# Side-chain changes at the interface of an antibody Fv with Q9YH85

Target sequence, from UniProt entry Q9YH85: ASCIVSGYGHYLTFDGFSFDFQSSCALVLCTTIHGACERSDTFPTFTVTVTAKNEDRDTSLACVVKQVEVEVFNYYIVIHRAYKYTVMINNERLYLPLKLGQGKVNIFAFGFHIVVETDFGLKVVYDWKTFLSVTIPRSFQNLTYGLCGRYNGNPDDDLVAAGGTPRFGVTDFVQSWAKRDTFCR

Starting antibody Fv: VH: QVQLVQSGAEVKKPGSSVKVSCKASGYTFSSYFMSWVRQAPGQGLEWIGGIIPELGATNYNAKFQGRVTITVDKSTTTAYMELSSLRSEDTAVYFCAREPARTTGLGMDVWGQGTTVTVSS VL: DIQMTQSPSSLSASVGDRVTITCKASQSIDSYLAWYQQKPGKAPKFLIYAASSLQSGVPDRFSGSGSGTDFTLTISSLQPEDFATYFCQQLYDNPYTFGQGTKLEIK

Predicted starting complex, target first:
């Protein structure tokens, strides 16, 4: 299943629920790490975070995806639109293409997109501008949280806040998934 | 071997649509970005758009946005380009061309033979 | 859109000559530039990627150089089969754009 972020702050969850929200905060799209409980390592863990920016005064009020972060295995991967065709990996900027851990993570250009793929089926696709998709295999059903929802076939419960409580409004939901360390609205 | 084989020449009236096919063989279809490029008689090359077959993700030259649709059929490894609201200035040879994934700064390494589209009243 | 301007637009040369074709981008494209050769009635043929890397199967008399905005294709000793039109293309940003072409003719 795929979760999509597109222009004008549009989100489509794994379960097909859509909502619009514009924020400059770093927001957790999809994570397998939730709460204080450690999980058995029967599956890999990861977190995908998006940071958007409103484009300004050229009468284009488009919301761009400024930055995408992928934490997976021992890698902290940062993709920033200002530094096309490069990524930061554990605080070192590297040019594409990259093969990490003998193929555990591959990062490469494909058309007008950057692709991050893992050996367990996580795929992150970003066009350096307004389009971001996160694809995960069926084996992650019910194992994910974040703005992309629960991946349980039920769009009605996709608005689960960080900490596991349901929210009734999109604003509270989105803000609950904002990373604490960013000063943002 | 690696081949891109396009559908045959078309003669169209202004205001109509054309759909050109590009059958790929000899390689892993989903691993290459597929572009469409046209060349008017005696003119240079103009990129129309392209598609990531694995994802169905398209990119279009803004000049053609709203008139062009690029699709793929992965089961037949065939790409399609449909251009609507045709005008006489759309008369050109239309090429499909692939671009490898997993490398940086590439170009279109294999091209189809071209499909001539003539728009006249 | 990133404009790609080639110079010259046409060129006459003899077999054995060294020829140079330039391509200028309207903004930096780093090294995301390709060169193609096209003969009449045929699809373009891929020559150079990443500004300077030679595609497999292309004779080593072809070479490319440059980065940023200024790029050069050189043919060190022209052969009869090299008379064609040459295009540069940037692959840095949407839309992909091509230079207007340089027609290389036999003198």
């Amino acid at each position: 299943a795929s979760c999509i972020v597109s222009g004008y702050g549009h989100y489509l969850t794994f379960d097909g629920f859509s909502f619009d929200f514009q924020s400059s905060c770093a927001l957790v799209l999809c994570t397998t790490i939730h709460g204080a409980c450690e999980r058995s390592d029967t599956f890999p863990t990861f977190t995908v975070t998006v940071t958007a920016k409103n484009e300004d005064r050229d009468t284009s009020l488009a919301c761009v995806v400024k930055q995408v972060e992928v934490e997976v295995f021992n890698y902290y991967i940062v993709i920033h639109r200002a530094y096309k065709y490069t990524v930061m990996i554990n605080n070192e900027r590297l040019y594409l293409p990259l093969k990490l851990g003998q193929g555990k993570v591959n990062i490469f250009a494909f058309g007008f997109h950057i692709v991050v793929e893992t050996d367990f089926g996580l795929k992150v696709v970003y066009d350096w501008k307004t389009f971001l998709s996160v694809t995960i295999p069926r084996s992650f059903q019910n194992l994910t949280y974040g703005l992309c929802g629960r991946y349980n076939g039920n769009p009605d419960d996709d608005l689960v806040a960080a900490g596991g409580t349901p929210r009734f409004g999109v604003t509270d939901f989105v803000q609950s998934w904002a990373k604490r360390d960013t000063f943002c609205r | 071997q690696v081949q891109l084989v396009q559908s045959g020449a078309e003669v169209k009236k202004p205001g109509s649509s054309v759909k050109v096919s590009c059958k790929a063989s000899g390689y892993t279809f989903s691993s290459y970005f597929m572009s469409w490029v046209r060349q008017a008689p005696g003119q240079g090359l103009e990129w129309i758009g392209g598609i990531i077959p694995e994802l169905g993700a398209t990119n279009y030259n803004a000049k053609f946005q709203g008139r062009v649709t690029i699709t793929v059929d992965k089961s037949t490894t065939t790409a399609y380009m449909e251009l609507s609201s045709l005008r006489s200035e759309d008369t050109a040879v239309y090429f499909c061309a692939r671009e490898p994934a997993r490398t940086t700064g590439l170009g279109m390494d294999v091209w189809g033979q071209g499909t001539t589209v003539t728009v006249s009243s | 859109d990133i404009q790609m301007t080639q110079s010259p637009s046409s060129l006459s040369a003899s077999v054995g000559d060294r020829v140079t074709i330039t391509c200028k981008a309207s903004q930096s494209i780093d090294s995301y530039l390709a060169w193609y050769q096209q003969k009449p009635g045929k699809a373009p043929k891929f020559l150079i990627y990443a500004a300077s890397s030679l595609q497999s199967g292309v004779p080593d008399r072809f070479s490319g150089s440059g980065s940023g905005t200024d790029f050069t294709l050189t043919i060190s000793s022209l052969q009869p089969e090299d008379f064609a039109t040459y295009f540069c293309q940037q692959l840095y940003d949407n839309p992909y754009t091509f230079g207007q072409g340089t027609k290389l003719e036999i003198k």

The site centred on target residues Phe108 to His113, an aromatic-rich stretch that turns through Gly111 and Phe112. Nearby strands carried Glu117, Lys123, Val125, Phe131 and Ser133, while loops supplied Lys84, Tyr85, Leu96 and Pro97. The antibody's heavy chain gathered around Phe110, its light chain met Lys84 and Tyr85, and both touched Phe112.

Antibody residues carry the prefix H: (heavy) or L: (light), and target residues have none. Numbering runs sequentially along each chain and follows no antibody scheme. All structures and shifts in binding were computed, and none was checked by experiment. Each step altered the baseline, meaning the best design up to that point.

## CDR-H2 beside Phe110

In step 1, H:I52V left the predicted hold on the target about as it was in the starting design. H:Ile52 had rested against Phe110 and His113, whereas valine, one carbon smaller, reached only Phe110. Elsewhere, H:Thr104 met Pro97 and H:Leu91 lost its backbone hydrogen bond to Tyr85. A smaller branched hydrophobe appeared adequate but offered no advantage, so isoleucine stayed.

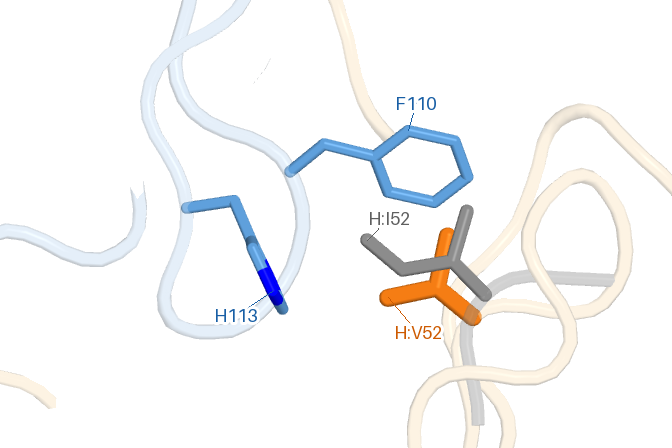
H:I52V is shown with the old side chain in gray, the new one in orange, and target residues Phe110 and His113 in blue. Each close-up shows one of several predicted models, with close polar atoms joined by dashes; the discussion ignores those that don't recur across predictions.

## CDR-H3 along the Ala109 strand

The computed outcome of step 2, H:G105P, was a gain over the baseline. Glycine had made no lasting contact, but proline lay against Tyr85 and Ala109. H:Thr103 also formed a main-chain hydrogen bond with Ala109, and H:Thr104 settled on Leu96. Replacing flexible glycine may have helped order the loop beside the target strand. The change was carried forward.

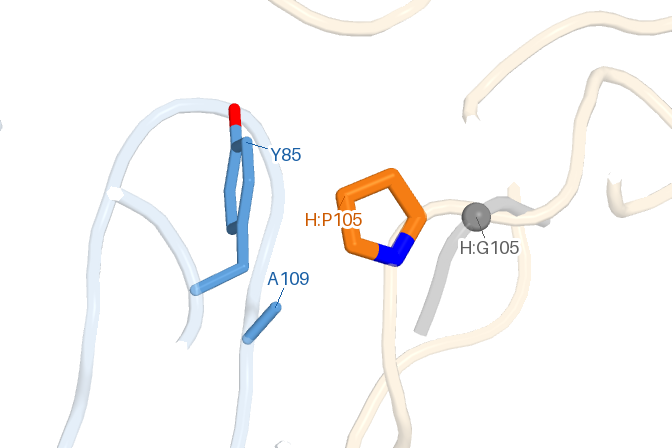
H:G105P is shown with target residues Tyr85 and Ala109.

Predicted affinity after H:T103P, in step 3, stood far below that of the baseline. H:Thr103 had paired its backbone with that of Ala109, and the proline variant could not be placed reliably on the target. Proline lacks an amide hydrogen and restricts backbone angles, either of which could have disrupted the pairing. Threonine was kept.

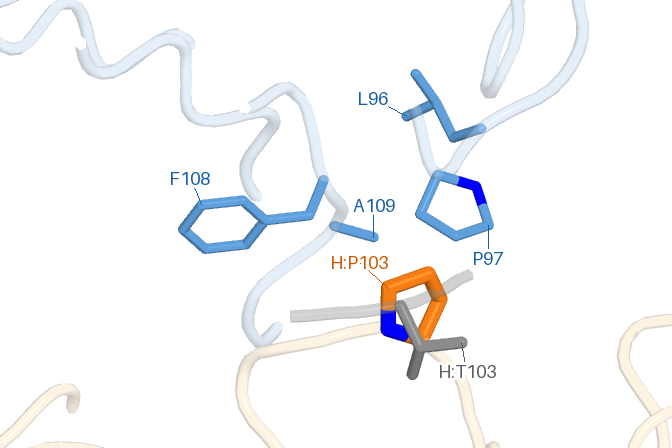
H:T103P is shown with target residues Leu96, Pro97, Phe108 and Ala109.

Step 4 assessed H:A101W, whose modelled binding was much weaker than the baseline's. The alanine methyl group had sat against Phe110, but tryptophan yielded no dependable bound structure. Its large indole probably found no room between the loop and the target, and the change was dropped.

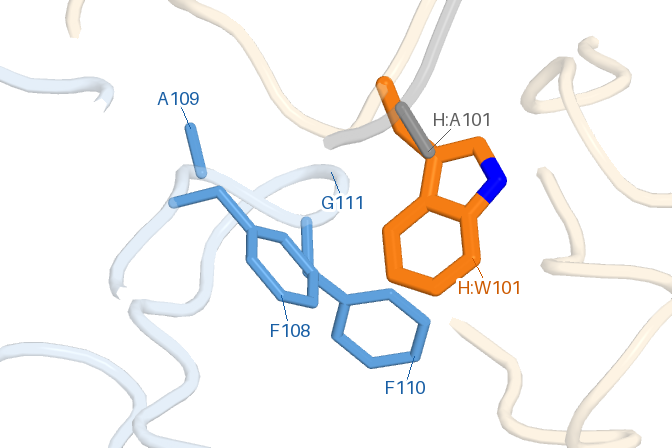
H:A101W is shown beside the target stretch from Phe108 to Gly111.

The H:P105I variant of step 5 was expected to bind on par with the baseline. Isoleucine gave up proline's contacts with Tyr85 and Ala109. The main-chain bonds from H:Arg102 and H:Thr103 to Ala109 also disappeared, as did the contact of H:Thr104 with Leu96. These losses did not explain the even result, although branched isoleucine may have shared some of proline's ability to restrain the loop. Proline remained.

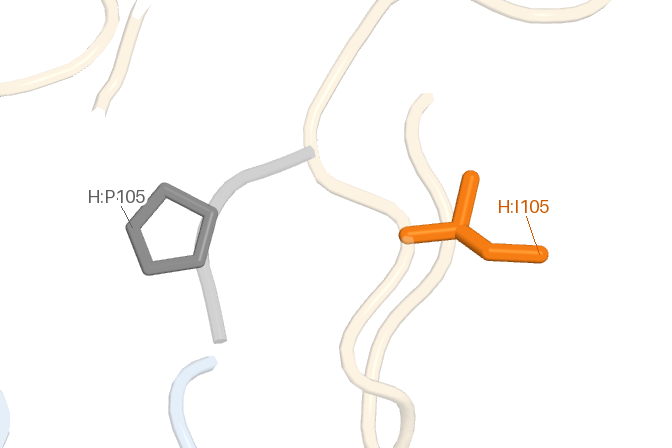
H:P105I is shown with the old binder laid over the new pose and no target residue near enough to draw.

In step 6, H:A101S left the predicted hold far looser than the baseline's. Where alanine had leaned on Phe110, serine gave no trustworthy model of the complex. Serine adds only a hydroxyl, which suggested that even a little extra bulk, or a polar group beside the aromatic ring, was costly. It was not adopted.

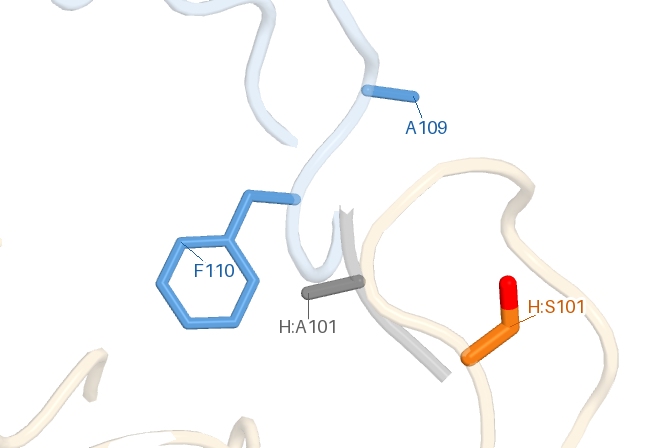
H:A101S is shown with target residues Ala109 and Phe110.

For H:A101G, in step 7, the computed outcome against the baseline was a gain. Glycine only grazed Ala109 and Phe110, but neighbouring H:Arg102 now lay against Phe110, while H:Pro105 lost touch with Ala109. Taken with the tryptophan and serine results, this suggested a cramped position where removing the side chain let the loop fit better. Glycine's backbone freedom may also have helped. This variant became the baseline.

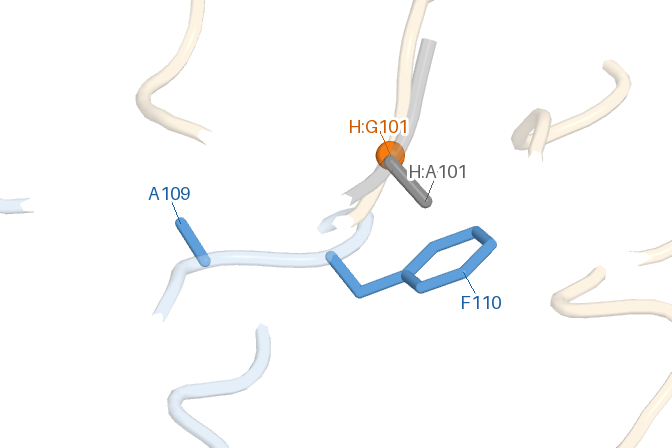
H:A101G is shown with target residues Ala109 and Phe110.

## CDR-H2 and CDR-L3 at Phe110 and Lys84

Modelled affinity after H:I52G, in step 8, fell far below that of the baseline. The change removed the side chain that had covered Phe110 and His113, and no convincing bound arrangement emerged. Since valine had been tolerated, the position seemed to need some hydrophobic bulk against Phe110. Isoleucine was retained.

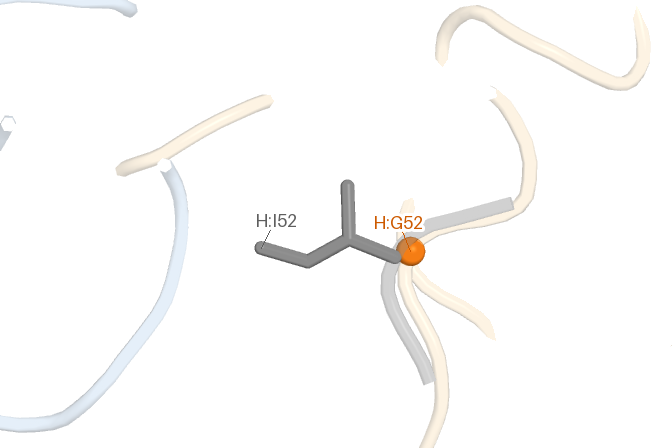
H:I52G is shown with the old binder superimposed on the new pose and no target residue within drawing range.

Step 9 examined L:D93N, and its predicted binding was much weaker than the baseline's. L:Asp93 had formed a salt bridge with Lys84, whereas the placement of the asparagine variant was uncertain. Asparagine has nearly the same shape but no charge, so the negative charge was the likely requirement. Aspartate stayed.

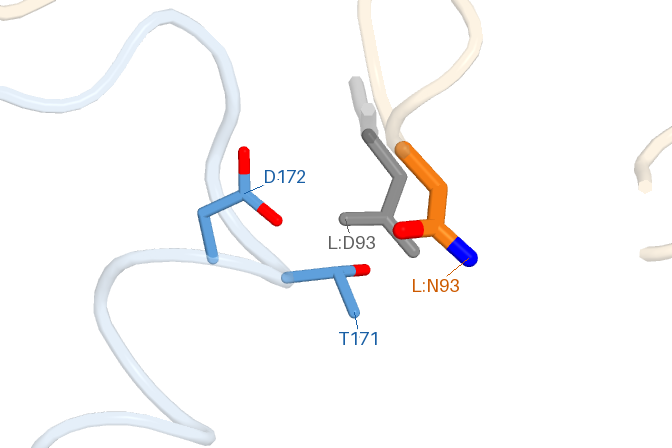
L:D93N is shown with target residues Thr171 and Asp172, the old binder laid over the new pose.

## The heavy-chain loops across the target strands

The H:A57T + H:P105Y variant of step 10 was expected to bind far more weakly than the baseline. H:Ala57 had only brushed His113, and threonine did little more, skimming His113 and Phe131. H:Tyr105 found no stable partner to replace proline's contact with Tyr85. H:Arg102 left Phe110, H:Thr103 lost its bond to Ala109, and L:Tyr92 no longer rested on Lys84. H:Glu54 also came near the similarly charged Glu117. A bulky tyrosine may have disturbed CDR-H3, but neither change was tested alone, and both were discarded.

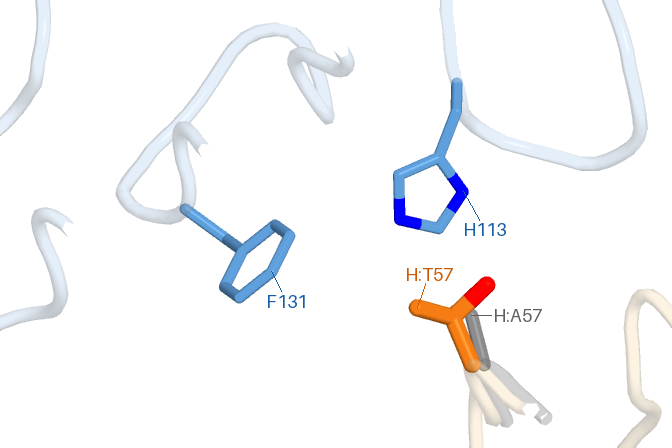
H:A57T is shown with target residues His113 and Phe131.

In step 11, H:F33T + H:T103M loosened the predicted hold relative to the baseline. H:Phe33, in CDR-H1, had spanned Phe110, Gly111 and Phe112, but threonine reached only Phe110. H:Met103 kept the main-chain bond to Ala109 and bonded to Gly111 as well. The antibody shifted, bringing H:Ala57 onto Val125 and Phe131 and giving H:Thr58 a backbone hydrogen bond to His113. Meanwhile, H:Trp47 and H:Asn59 came off Phe112, and H:Arg102 lost its bond to Ala109. Uncovering Phe112 may have outweighed the new contacts, though the effects of the changes could not be separated. Neither was kept.

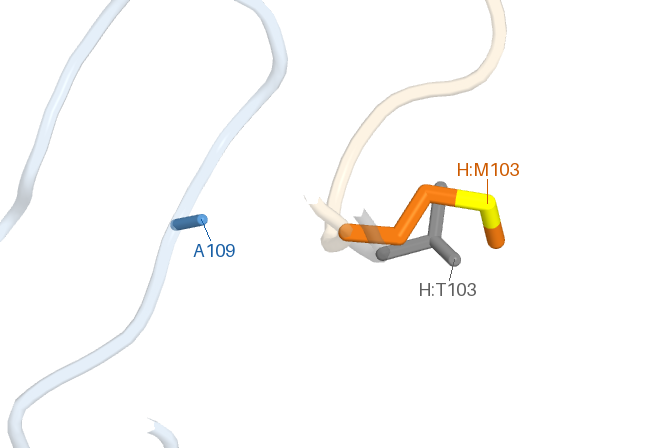
H:T103M is shown with target residue Ala109, the old binder superimposed on the new pose.

The computed outcome of step 12, H:A57Y + H:T104Y, was a slight gain over the baseline. Unlike alanine, H:Tyr57 stretched across Val125 and Phe131 and hydrogen-bonded to Ser133, a good chemical match for a ring tipped with a hydroxyl. H:Tyr104 traded threonine's packing against Leu96 for glancing contact with Leu96, Pro97 and Ala109. H:Asn59 gained hydrogen bonds to His113 and the Phe112 backbone, while H:Phe33 left Phe112 and L:Tyr92 lost its backbone bond to Lys84. Neither change could be credited alone, and both entered the baseline.

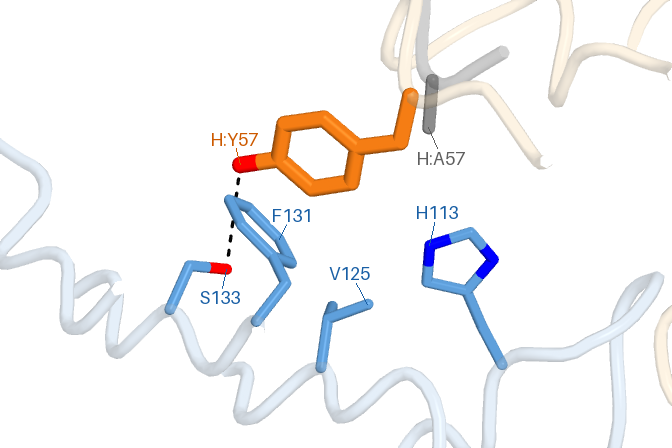
H:A57Y is shown with target residues His113, Val125, Phe131 and Ser133.

## CDR-H2 from Phe112 to Ser133

Predicted affinity after H:N59F, in step 13, stood below that of the baseline. Phenylalanine lay against Phe112 and His113 but could not reproduce asparagine's hydrogen bonds. H:Phe33 regained Phe112, H:Glu54 formed a salt bridge with Lys123, and L:Tyr92 recovered its bond to Lys84. These contacts apparently did not make up for the missing amide, and asparagine was kept.

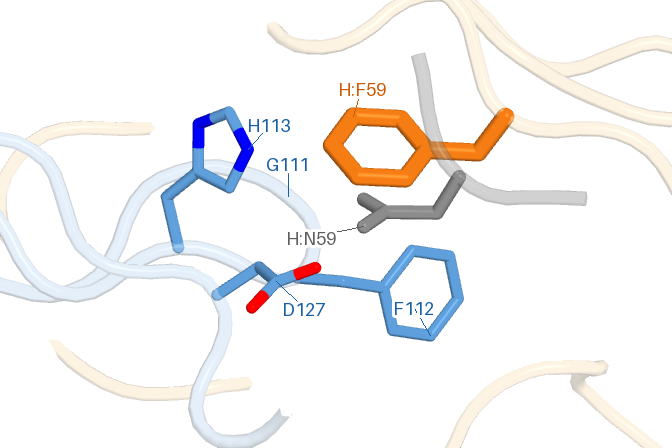
H:N59F is shown with target residues Gly111, Phe112, His113 and Asp127.

Step 14 assessed H:Y57W, whose modelled binding was about level with the baseline's. Tryptophan covered Val125, Phe131 and Ser133 without tyrosine's hydrogen bond. H:Asn59 lost its hydrogen bonds, while H:Phe33 returned to Phe112 and L:Tyr92 bonded to Lys84. Either large aromatic side chain seemed to suit this patch, and tyrosine stayed.

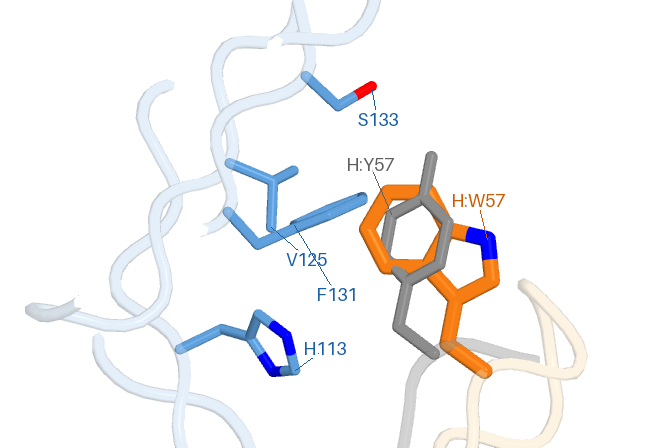
H:Y57W is shown with target residues His113, Val125, Phe131 and Ser133.

## The whole interface

The highest-ranked design came from step 12 and carried H:A57Y + H:A101G + H:T104Y + H:G105P. It was predicted to bind far better than the starting design, and its interface was modelled with confidence.

Final sequence: VH: QVQLVQSGAEVKKPGSSVKVSCKASGYTFSSYFMSWVRQAPGQGLEWIGGIIPELGYTNYNAKFQGRVTITVDKSTTTAYMELSSLRSEDTAVYFCAREPGRTYPLGMDVWGQGTTVTVSS VL: DIQMTQSPSSLSASVGDRVTITCKASQSIDSYLAWYQQKPGKAPKFLIYAASSLQSGVPDRFSGSGSGTDFTLTISSLQPEDFATYFCQQLYDNPYTFGQGTKLEIK

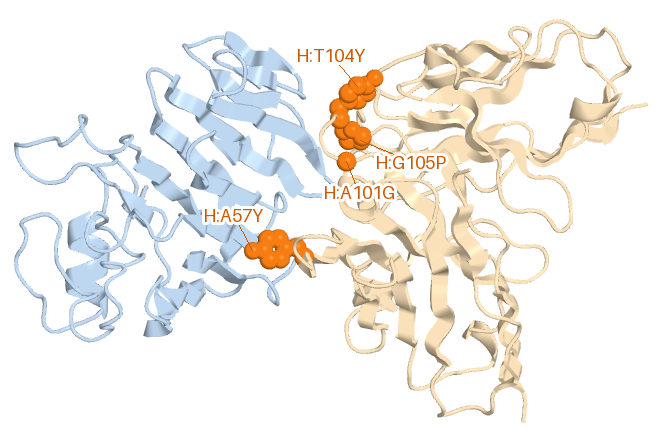
The final complex is shown with the target in pale blue, the binder in pale orange, and side chains that differ from the start as orange spheres.

In CDR-H3, the predictions favored a loop paired through its backbone with Ala109. Glycine did best at H:101, proline or isoleucine served at H:105, and H:Arg102 lay over Phe108 and Phe110 while forming a salt bridge with Glu117. In CDR-H2, they favored a branched hydrophobe at H:52 and a hydrogen-bonding amide at H:59. An aromatic ring at H:57 suited Val125 and Phe131, although its slight benefit appeared only together with H:Tyr104. On the light chain, they favored a negative charge at L:93 facing Lys84. The best model also kept H:Phe33 on Phe110, H:Trp47 and L:Tyr96 on Phe112, and L:Tyr32 and L:Tyr92 on Tyr85, though none of these was varied alone.

The predictions argued against anything larger than alanine at H:101, proline at H:103, glycine at H:52, phenylalanine at H:59 and loss of the charge at L:93. They also disfavored the pairs H:A57T + H:P105Y and H:F33T + H:T103M.